Reading an antibody interface on the nucleoside-triphosphatase THEP1

A glutamate projects from a helix of THEP1, a nucleoside-triphosphatase from Sulfolobaceae, placing a negative charge among asparagines, a serine and a lysine. This helix and its neighbouring loops form the site for an antibody Fv, whose variants we compare here.

Target sequence: MLEESKNALRVFITGNPGVGKTTILLFLINKLSENNYKVAGFYCPEVRENGRRIGFRIVDITTNEGDWLAKENAPGRVKIGKYTVLEDSAKRITEITLSNINKADVLAIDEIGPMELKIPTIKKLIETILNNQKPLIAVLHRTQKPMGGRIYVITVENRDSIKYEILNYILSSLD

Starting antibody: VH: QITLKESGPTLVKPTQTLTLTCTFSGFSLSTRYVAGSWIRQPPGKALEWLASIKNDDNKNYNPSLKSRLTVTKDTSKNQVVLTMTNMDPVDTATYYCARWYNQAFDYWGQGTLVTVSS VL: DIQMTQSPSSLSTSVGDRVTITCRASQDVYILLAWYQQKPGKAPKLLIYDADNLYSGVASRFSGSGSGTDFTFTISSLQPEDVATYFCQQNLLIRITFGQGTKLEIK

Predicted structure:
């Protein structure tokens, strides 16, 4: 029986590109792990060659297992801009993430954004996580509508201090 | 005063199993948010993390060595034990135990040199 | 595996000089980086964690900076007791790797 969770902890981190949203998320994940909370989810780091972005990886948070998500000049049918989606790689990592959701105390996503939502396997994973009743910490692309919960806007001015405010809020809410 | 002390054999023959014990003093291994860890340093080379065990018995291993490593702890003796199978001369190193706390290894043992030779 | 590469491999300078050592990660490790001091025949000592946080009891002449792939460790005024090997360590998602070290000597 699927019933929408009420008052599930939802923390969203947003702000302009390059301000440090992923840095804050990974800081929070390490701190949660030190506090004996198991974290499951994924993040999608850029890959650059000579300063030029050539693609993205997908990395499972629980296992740190990663592979290519999207890469320029690769063979494949699904494309997003200049990038070809590596569907078999994305599916493999997605399956690892799905296998750890039920054992996790907290779920994490970086990023709920336009690219991720155009990739069918990633979109399904995001929807599965969003519909889960477990606590969630997610980075939202600035173009995405808030989905309720507590929203933190990261700026260059506040990024060094705000991560402790977010951490304290999460830890007190999980207590 | 927090101290860590490694103990075990200093000479091991190839193919044998190495067992090292780290005894912690000045804090309890049941302390929340800490992990006992093992790191090695071959002569003249970089440090290599081997394994960690948290107060809740959650374990993490270096993936390249995971099949050879077992880490356990005995809270009543305040000890962490490393077992490494199928030793080879390339495993000759100083073996350290260390405490992981707050994103780093904040306390280290003095280390024990383990030589693997016929 | 995230490789950590330090520069320079060795450094010889004078007491009172400013010392700068760099650490480069093969991929983004964000701020999840620590710095250690190791004197010959001794265990490492923690100096800095999370890129720029000074560990308790460490002298204020030591500092760290950087994020992403490029990190800097600085001694503002070299003291005789600072002769050691210095190395960085990343801890992104519990995949710990160390830099190869930088040997610091006095002229």
């Amino acid at each position: 029986m699927l019933e929408e969770s009420k008052n599930a902890l939802r923390v969203f981190i947003t702000g302009n590109p390059g301000v440090g949203k992923t840095t804050i998320l990974l800081f929070l994940i390490n701190k949660l792990s030190e506090n004996n909370y198991k974290v499951a989810g994924f993040y999608c780091p850029e890959v650059r060659e000579n300063g030029r972005r050539i693609g993205f990886r997908i990395v499972d948070i629980t296992t740190n297992e990663g592979d290519w998500l999207a890469k320029e000049n690769a063979p494949g049918r699904v494309k997003i801009g200049k990038y070809t989606v590596l569907e078999d790689s994305a599916k493999r990592i997605t399956e690892i993430t799905l296998s750890n959701i039920n054992k996790a105390d907290v779920l994490a996503i970086d990023e709920i954004g336009p690219m991720e939502l155009k990739i069918p396997t990633i979109k399904k994973l995001i929807e599965t996580i969003l519909n889960n009743q477990k606590p969630l910490i997610a980075v939202l692309h600035r173009t995405q509508k808030p989905m309720g919960g507590r929203i933190y806007v990261i700026t260059v001015e506040n990024r060094d201090s705000i991560k402790y405010e977010i951490l304290n809020y999460i830890l007190s809410s999980l207590d | 005063q927090i101290t860590l002390k490694e103990s075990g054999p200093t000479l091991v023959k190839p193919t044998q199993t190495l067992t090292l014990t780290c005894t912690f003093s000045g804090f309890s291994l049941s302390t929340r948010y800490v992990a006992g860890s093992w790191i090695r340093q071959p002569p003249g080379k970089a440090l290599e993390w081997l394994a960690s065990i948290k107060n809740d018995d959650n374990k993490n291993y270096n993936p390249s060595l995971k099949s050879r490593l077992t880490v356990t702890k005995d809270t009543s003796k305040n000890q962490v034990v490393l077992t490494m199978t199928n030793m080879d001369p390339v495993d000759t190193a100083t073996y350290y135990c260390a405490r992981w706390y707050n994103q780093a290894f904040d306390y280290w043992g003095q280390g024990t040199l383990v030589t693997v030779s016929s | 595996d995230i490789q950590m590469t330090q520069s320079p491999s060795s450094l010889s300078t004078s007491v009172g000089d400013r010392v700068t050592i760099t650490c480069r990660a093969s991929q983004d490790v964000y701020i999840l980086l620590a710095w250690y001091q190791q004197k010959p025949g001794k265990a490492p000592k923690l100096l800095i964690y999370d890129a720029d946080n000074l560990y308790s009891g460490v002298a204020s002449r030591f500092s760290g900076s950087g994020s992403g792939t490029d990190f800097t460790f600085t001694i503002s005024s070299l003291q005789p007791e600072d002769v050691a090997t210095y190395f960085c360590q990343q801890n992104l998602l519990i995949r710990i790797t160390f830099g190869q070290g930088t040997k610091l000597e006095i002229k």

Every structure and outcome here comes from computation, with no affinity measured. Antibody residues carry the label VH or VL and are numbered sequentially along each chain, not by an antibody scheme. Each mutant is made from, and compared with, the best design so far, called the template.

1. Changing VH asparagine 58 to aspartate is predicted to stabilize the complex. In CDR-H2, the asparagine has no lasting contact with the target, whereas the aspartate just reaches target Lys38. Nearby, VH Lys54 gains a hydrogen bond to target Ser33. Attraction between opposite charges may contribute, although no salt bridge appears. The mutation is carried forward.

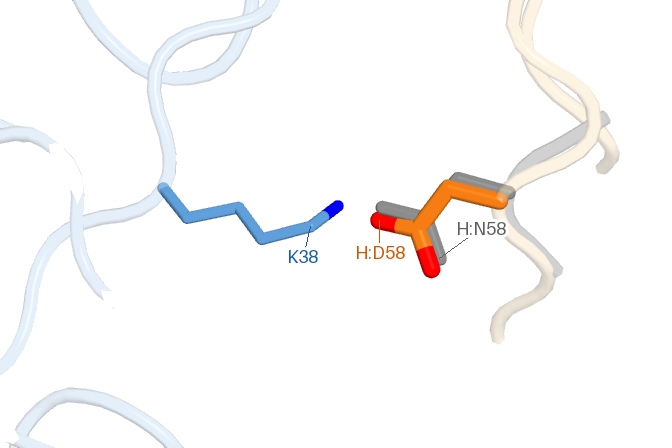
VH asparagine 58 to aspartate, with the old side chain in gray, the new one in orange and target Lys38 in blue. The close-ups each come from a single predicted structure, whose polar contacts are dashed; the text goes by what most predictions agree on, which may be fewer bonds.

2. VH arginine 32 to phenylalanine gives a large predicted loss. This CDR-H1 arginine only brushes target Asn35, yet with phenylalanine the antibody cannot be placed reliably on the target. A rigid, nonpolar ring may suit these polar surroundings poorly, but so light a contact does not explain so large an effect.

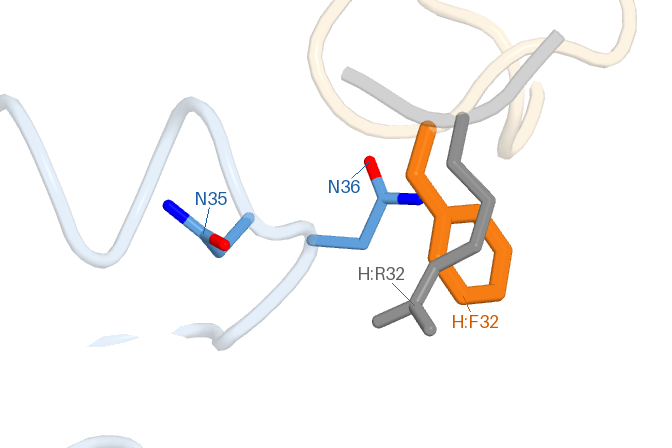
VH arginine 32 to phenylalanine, laid onto the template's pose beside target Asn35 and Asn36.

3. Mutating VH glutamine 103 to aspartate is predicted to destabilize the complex greatly. From CDR-H3, the glutamine hydrogen-bonds to target Asn30 and Glu34 and lies against the latter. Aspartate keeps the backbone bond to Glu34 and forms a salt bridge with target Lys31, but it loses the amide's bonds and brings a negative charge close to the glutamate. Those costs probably outweigh the new ion pair.

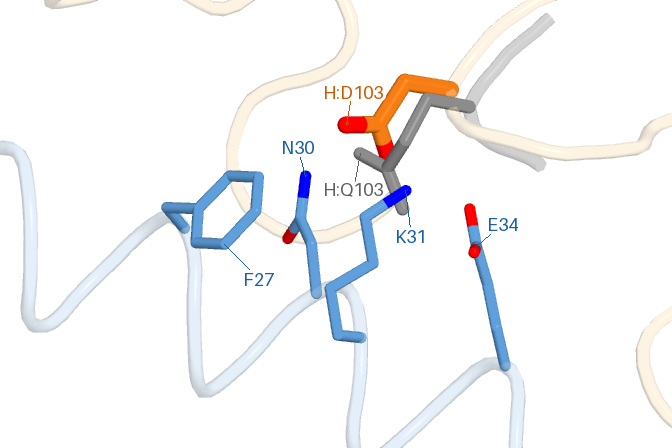
VH glutamine 103 to aspartate, with target Phe27, Asn30, Lys31 and Glu34.

4. With VL asparagine 53 to tryptophan, the predicted loss is large. The asparagine, in CDR-L2, grazes target Tyr164, and the mutant yields no dependable model of the complex. The bulky indole may be hard to accommodate here, though there are no trustworthy new contacts against which to check that idea.

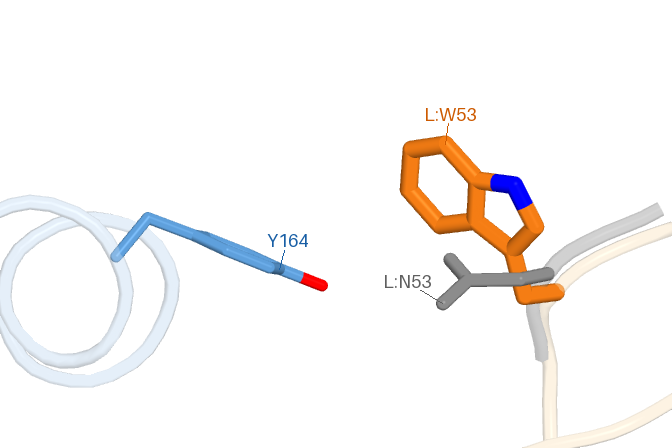
VL asparagine 53 to tryptophan, shown with target Tyr164.

5. VL leucine 93 to phenylalanine is predicted to destabilize the complex severely. This CDR-L3 leucine nestles against target Tyr43, Ile61 and Asn64. With phenylalanine, the docking becomes uncertain. Both side chains are hydrophobic, so the likely difficulty is shape: a larger, flat ring need not fit where a branched chain does.

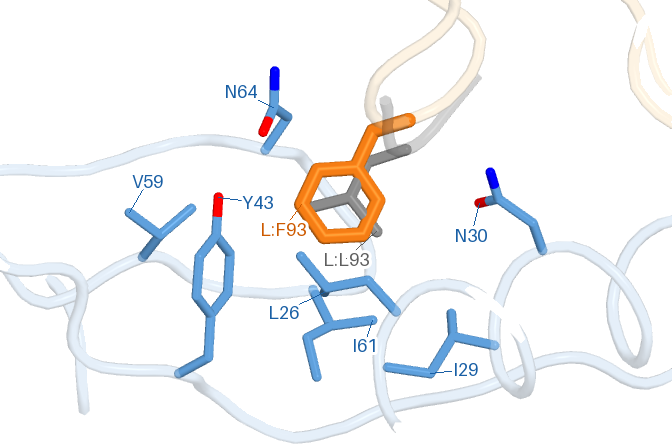
VL leucine 93 to phenylalanine, among target residues including Leu26, Tyr43, Ile61 and Asn64.

6. Converting VL tyrosine 30 to phenylalanine brings a large predicted loss. The CDR-L1 tyrosine rests on target Thr22, Thr23 and Leu26. Phenylalanine retains these partners and adds target Tyr43. Only the hydroxyl is removed, and it shows no hydrogen bond to the target, so the contacts leave this result unexplained.

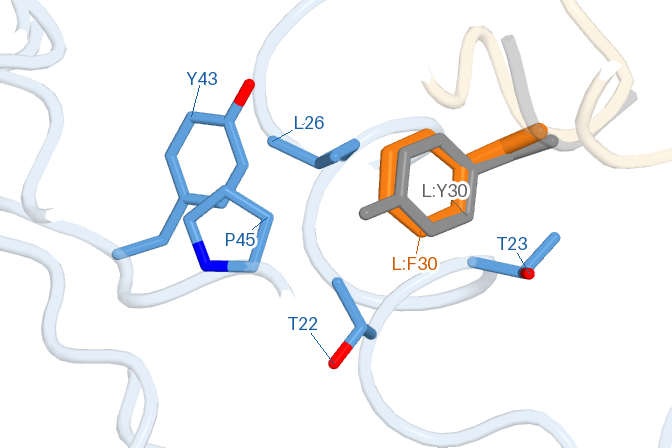
VL tyrosine 30 to phenylalanine, with target Thr22, Thr23, Leu26, Tyr43 and Pro45.

7. For VH tyrosine 33 to phenylalanine, the prediction is a strongly destabilized complex. In CDR-H1, the tyrosine leans on target Asn35, while phenylalanine lies against both Glu34 and Asn35. A wholly nonpolar ring could shield these polar groups from water without offering them a bonding partner, but that is a tentative reading.

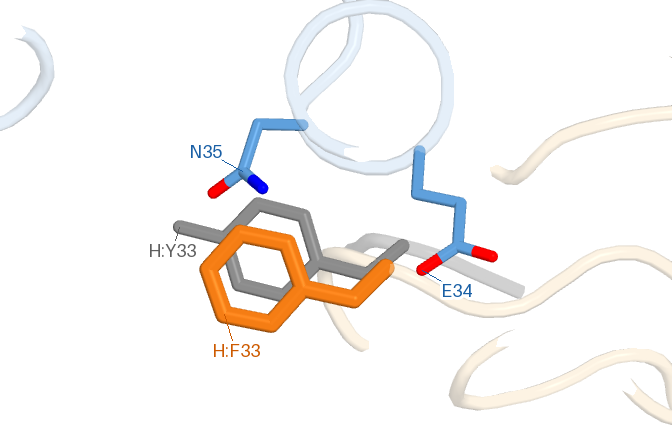
VH tyrosine 33 to phenylalanine, beside target Glu34 and Asn35.

8. VH tryptophan 100 to glutamine produces a large predicted loss. The tryptophan, in CDR-H3, donates a hydrogen bond to target Glu34, and no convincing arrangement of the complex emerges once it is replaced. Glutamine is also a donor, which suggests that the indole's size and rigidity matter along with its polar group.

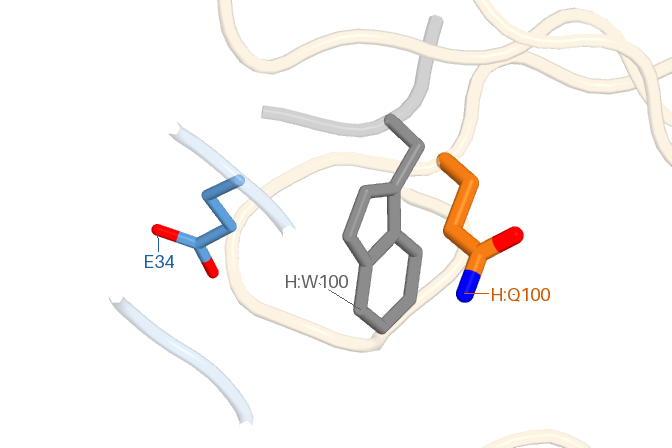
VH tryptophan 100 to glutamine, shown with target Glu34.

9. Changing VL arginine 95 to leucine is predicted to destabilize the complex. This CDR-L3 arginine hydrogen-bonds to the backbone of target Thr63 and sits against target Asn64. Leucine preserves the packing, but its side chain cannot form the bond, a plausible source of the loss. An added contact between VL Tyr30 and target Tyr43 does not compensate.

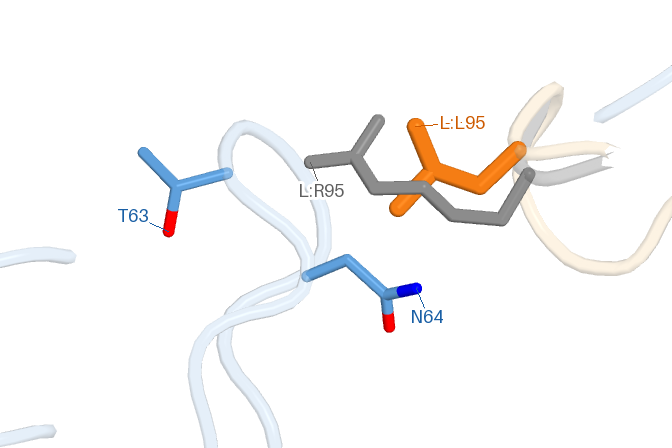
VL arginine 95 to leucine, next to target Thr63 and Asn64.

10. VL asparagine 53 to isoleucine leaves predicted stability about the same. Either side chain makes only glancing contact with target Tyr164. Set beside the tryptophan mutant, this suggests that the position accepts a modest hydrophobic residue more readily than a very large one. The template keeps its asparagine.

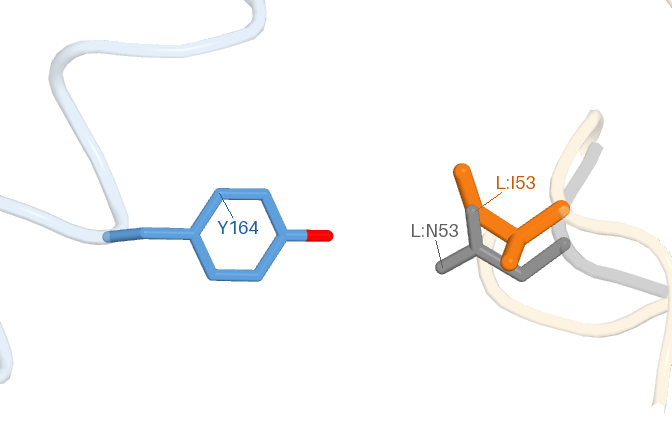
VL asparagine 53 to isoleucine, beside target Tyr164.

11. Mutating VL isoleucine 94 to leucine gives a large predicted gain. In CDR-L3, the isoleucine scarcely reaches target Asn30 and Ser33, whereas leucine settles against both. Moving the branch one carbon farther from the backbone probably lets the same volume fit the helix better. Elsewhere, VH Trp100 gains packing with target Glu34 and VH Gln103 with target Lys31, while VH Lys54 gives up a hydrogen bond to Ser33. This mutant becomes the template.

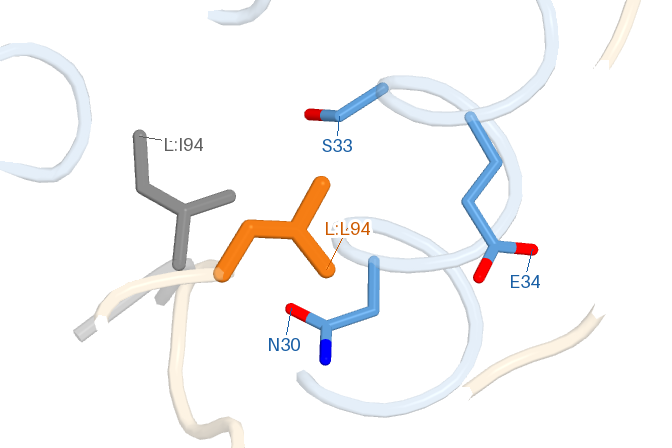
VL isoleucine 94 to leucine, with target Asn30, Ser33 and Glu34.

12. VH tyrosine 33 to glycine is predicted to stabilize the complex. The ring's contact with target Asn35 disappears, and glycine only skims target Glu34 and Asn36. However, VH Arg32 now hydrogen-bonds to Asn35 and VH Asp56 to Asn36, and VH Gln103 closes against target Asn30. VL Arg95 loses its bond to the target Thr63 backbone. Removing the ring, which phenylalanine retains, may give polar neighbours room to engage. The mutation joins the template.

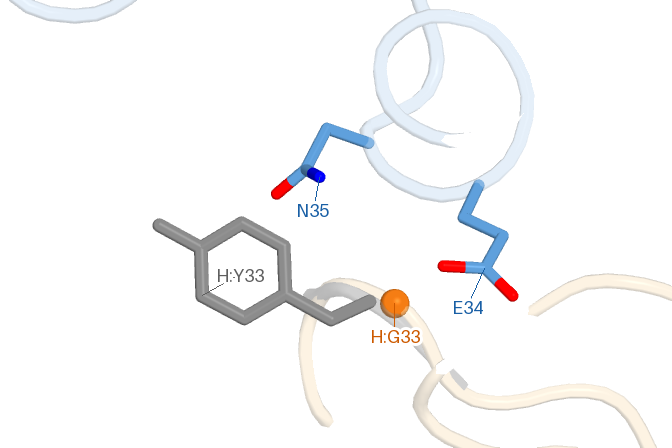
VH tyrosine 33 to glycine, beside target Glu34 and Asn35.

13. With VH tryptophan 100 to arginine, there is a predicted loss. In this template the tryptophan both hydrogen-bonds to target Glu34 and lies against it, while arginine hardly meets it. Hydrogen bonds from VH Asp56 to target Asn36 and from VH Gln103 to Glu34 also go. A complementary charge apparently cannot replace the indole without the geometry for a salt bridge.

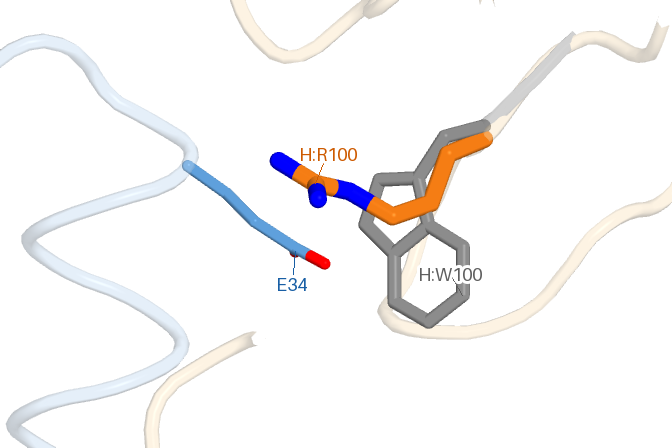
VH tryptophan 100 to arginine, near target Glu34.

14. Converting VL leucine 93 to threonine is predicted to destabilize the complex greatly. Here the leucine fits against target Ile61 and Asn64, and its backbone hydrogen-bonds to target Asn30. The mutant has no reliably modelled binding mode. Threonine is shorter and more polar, so, taken with phenylalanine, it points to a need for leucine's particular size and shape.

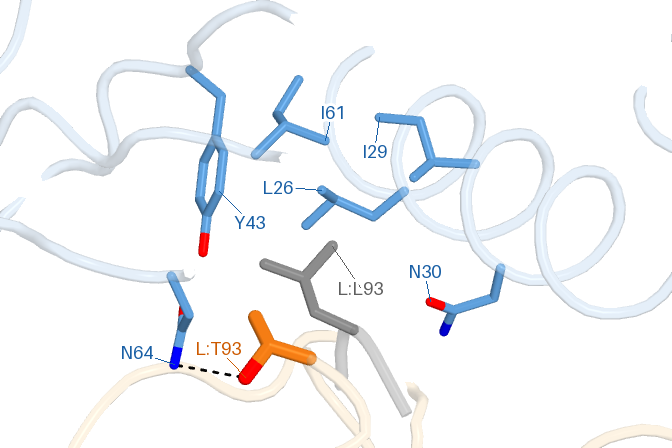
VL leucine 93 to threonine, among target residues including Asn30, Tyr43, Ile61 and Asn64.

15. VL arginine 95 to threonine makes little predicted difference. The arginine now has only marginal contact with target Thr63 and Asn64, and threonine just brushes Asn64. The earlier leucine mutation removes a hydrogen bond that this template already lacks, which may explain the different outcomes. Arginine stays.

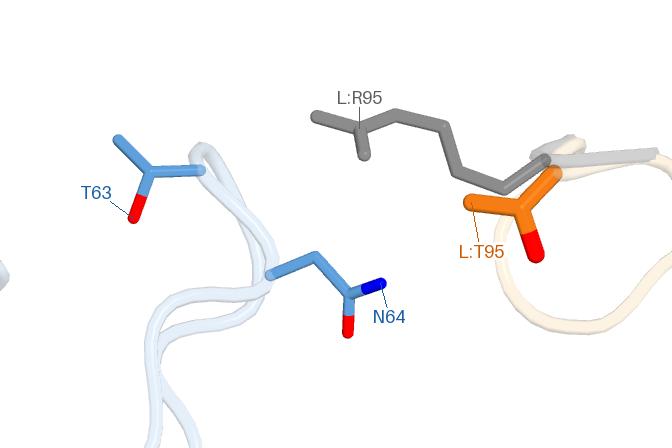
VL arginine 95 to threonine, next to target Thr63 and Asn64.

16. Changing VH tryptophan 100 to valine causes a large predicted loss. Valine has no persistent target contact, so the indole's bond and packing with target Glu34 vanish. The surrounding network also shifts: VH Arg32, Asp56 and Gln103 lose hydrogen bonds to target Asn35, Asn36 and Asn30, respectively. New contacts, including a salt bridge from VH Asp56 to target Lys38, do not make up for this. Like glutamine and arginine, valine seems unable to reproduce the indole's fit.

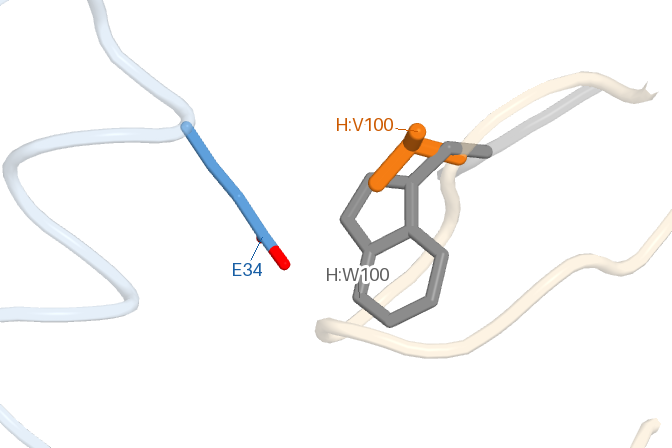
VH tryptophan 100 to valine, shown with target Glu34.

17. For VL asparagine 91 to serine, predicted stability is essentially unchanged. This CDR-L3 residue bonds to target Asn30 through its backbone, and serine does the same, which probably explains the tolerance. Other changes may cancel out. VL Leu93 gains contact with target Leu26 and VL Arg95 regains its bond to target Thr63, while VH Arg32 loses its bond to target Asn35 and VH Gln103 its packing with Asn30. The mutation is not kept.

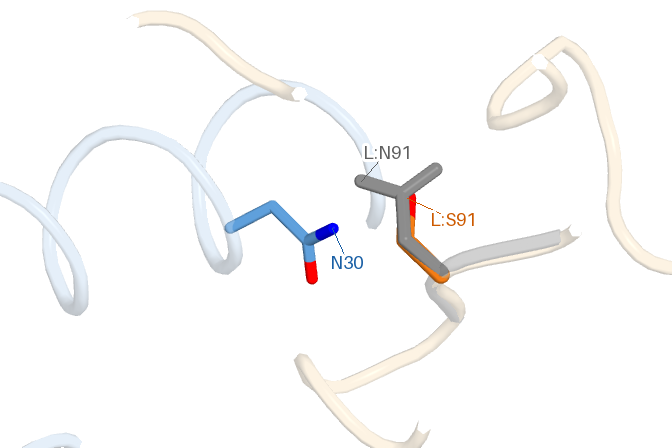
VL asparagine 91 to serine, beside target Asn30.

The best design overall is mutant 12, which combines VH asparagine 58 to aspartate, VL isoleucine 94 to leucine and VH tyrosine 33 to glycine. It shows a large predicted gain over the starting antibody, and its interface is modelled with confidence.

Final antibody: VH: QITLKESGPTLVKPTQTLTLTCTFSGFSLSTRGVAGSWIRQPPGKALEWLASIKNDDDKNYNPSLKSRLTVTKDTSKNQVVLTMTNMDPVDTATYYCARWYNQAFDYWGQGTLVTVSS VL: DIQMTQSPSSLSTSVGDRVTITCRASQDVYILLAWYQQKPGKAPKLLIYDADNLYSGVASRFSGSGSGTDFTFTISSLQPEDVATYFCQQNLLLRITFGQGTKLEIK

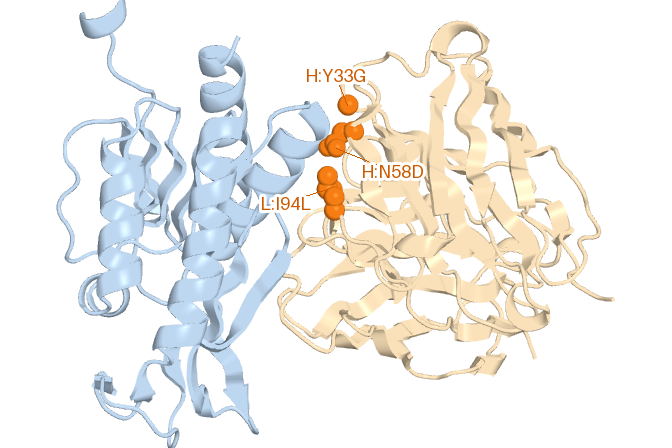
The whole final complex, with the target in pale blue, the antibody in pale orange and the side chains that differ from the start as orange spheres.

What, then, does THEP1 want from a binder? The predictions favor well-placed hydrogen-bond donors around target Glu34 and Asn30: an indole at VH 100 and a neutral amide at VH 103. Beside them they favor polar partners for target Asn35 and Asn36, supplied by VH Arg32, Asn55 and Asp56, with glycine in place of a ring at VH 33. Aspartate is preferred to asparagine at VH 58, near target Lys38.

On the VL side, the predictions favor closely matched packing: Leu94 against target Asn30, Ser33 and Glu34, VL Leu93 against target Ile61 and Asn64, and VL Tyr30, hydroxyl included, over target Thr22, Thr23 and Leu26. There is some latitude at VL 53 and 91, and at VL 95 when its arginine makes no hydrogen bond. The changes predicted to be costly, and so best avoided, include a negative charge beside target Glu34, replacement of the VH Trp100 indole, phenylalanine at VH 32 or 33, tryptophan at VL 53, and a larger ring or smaller polar residue at VL 93.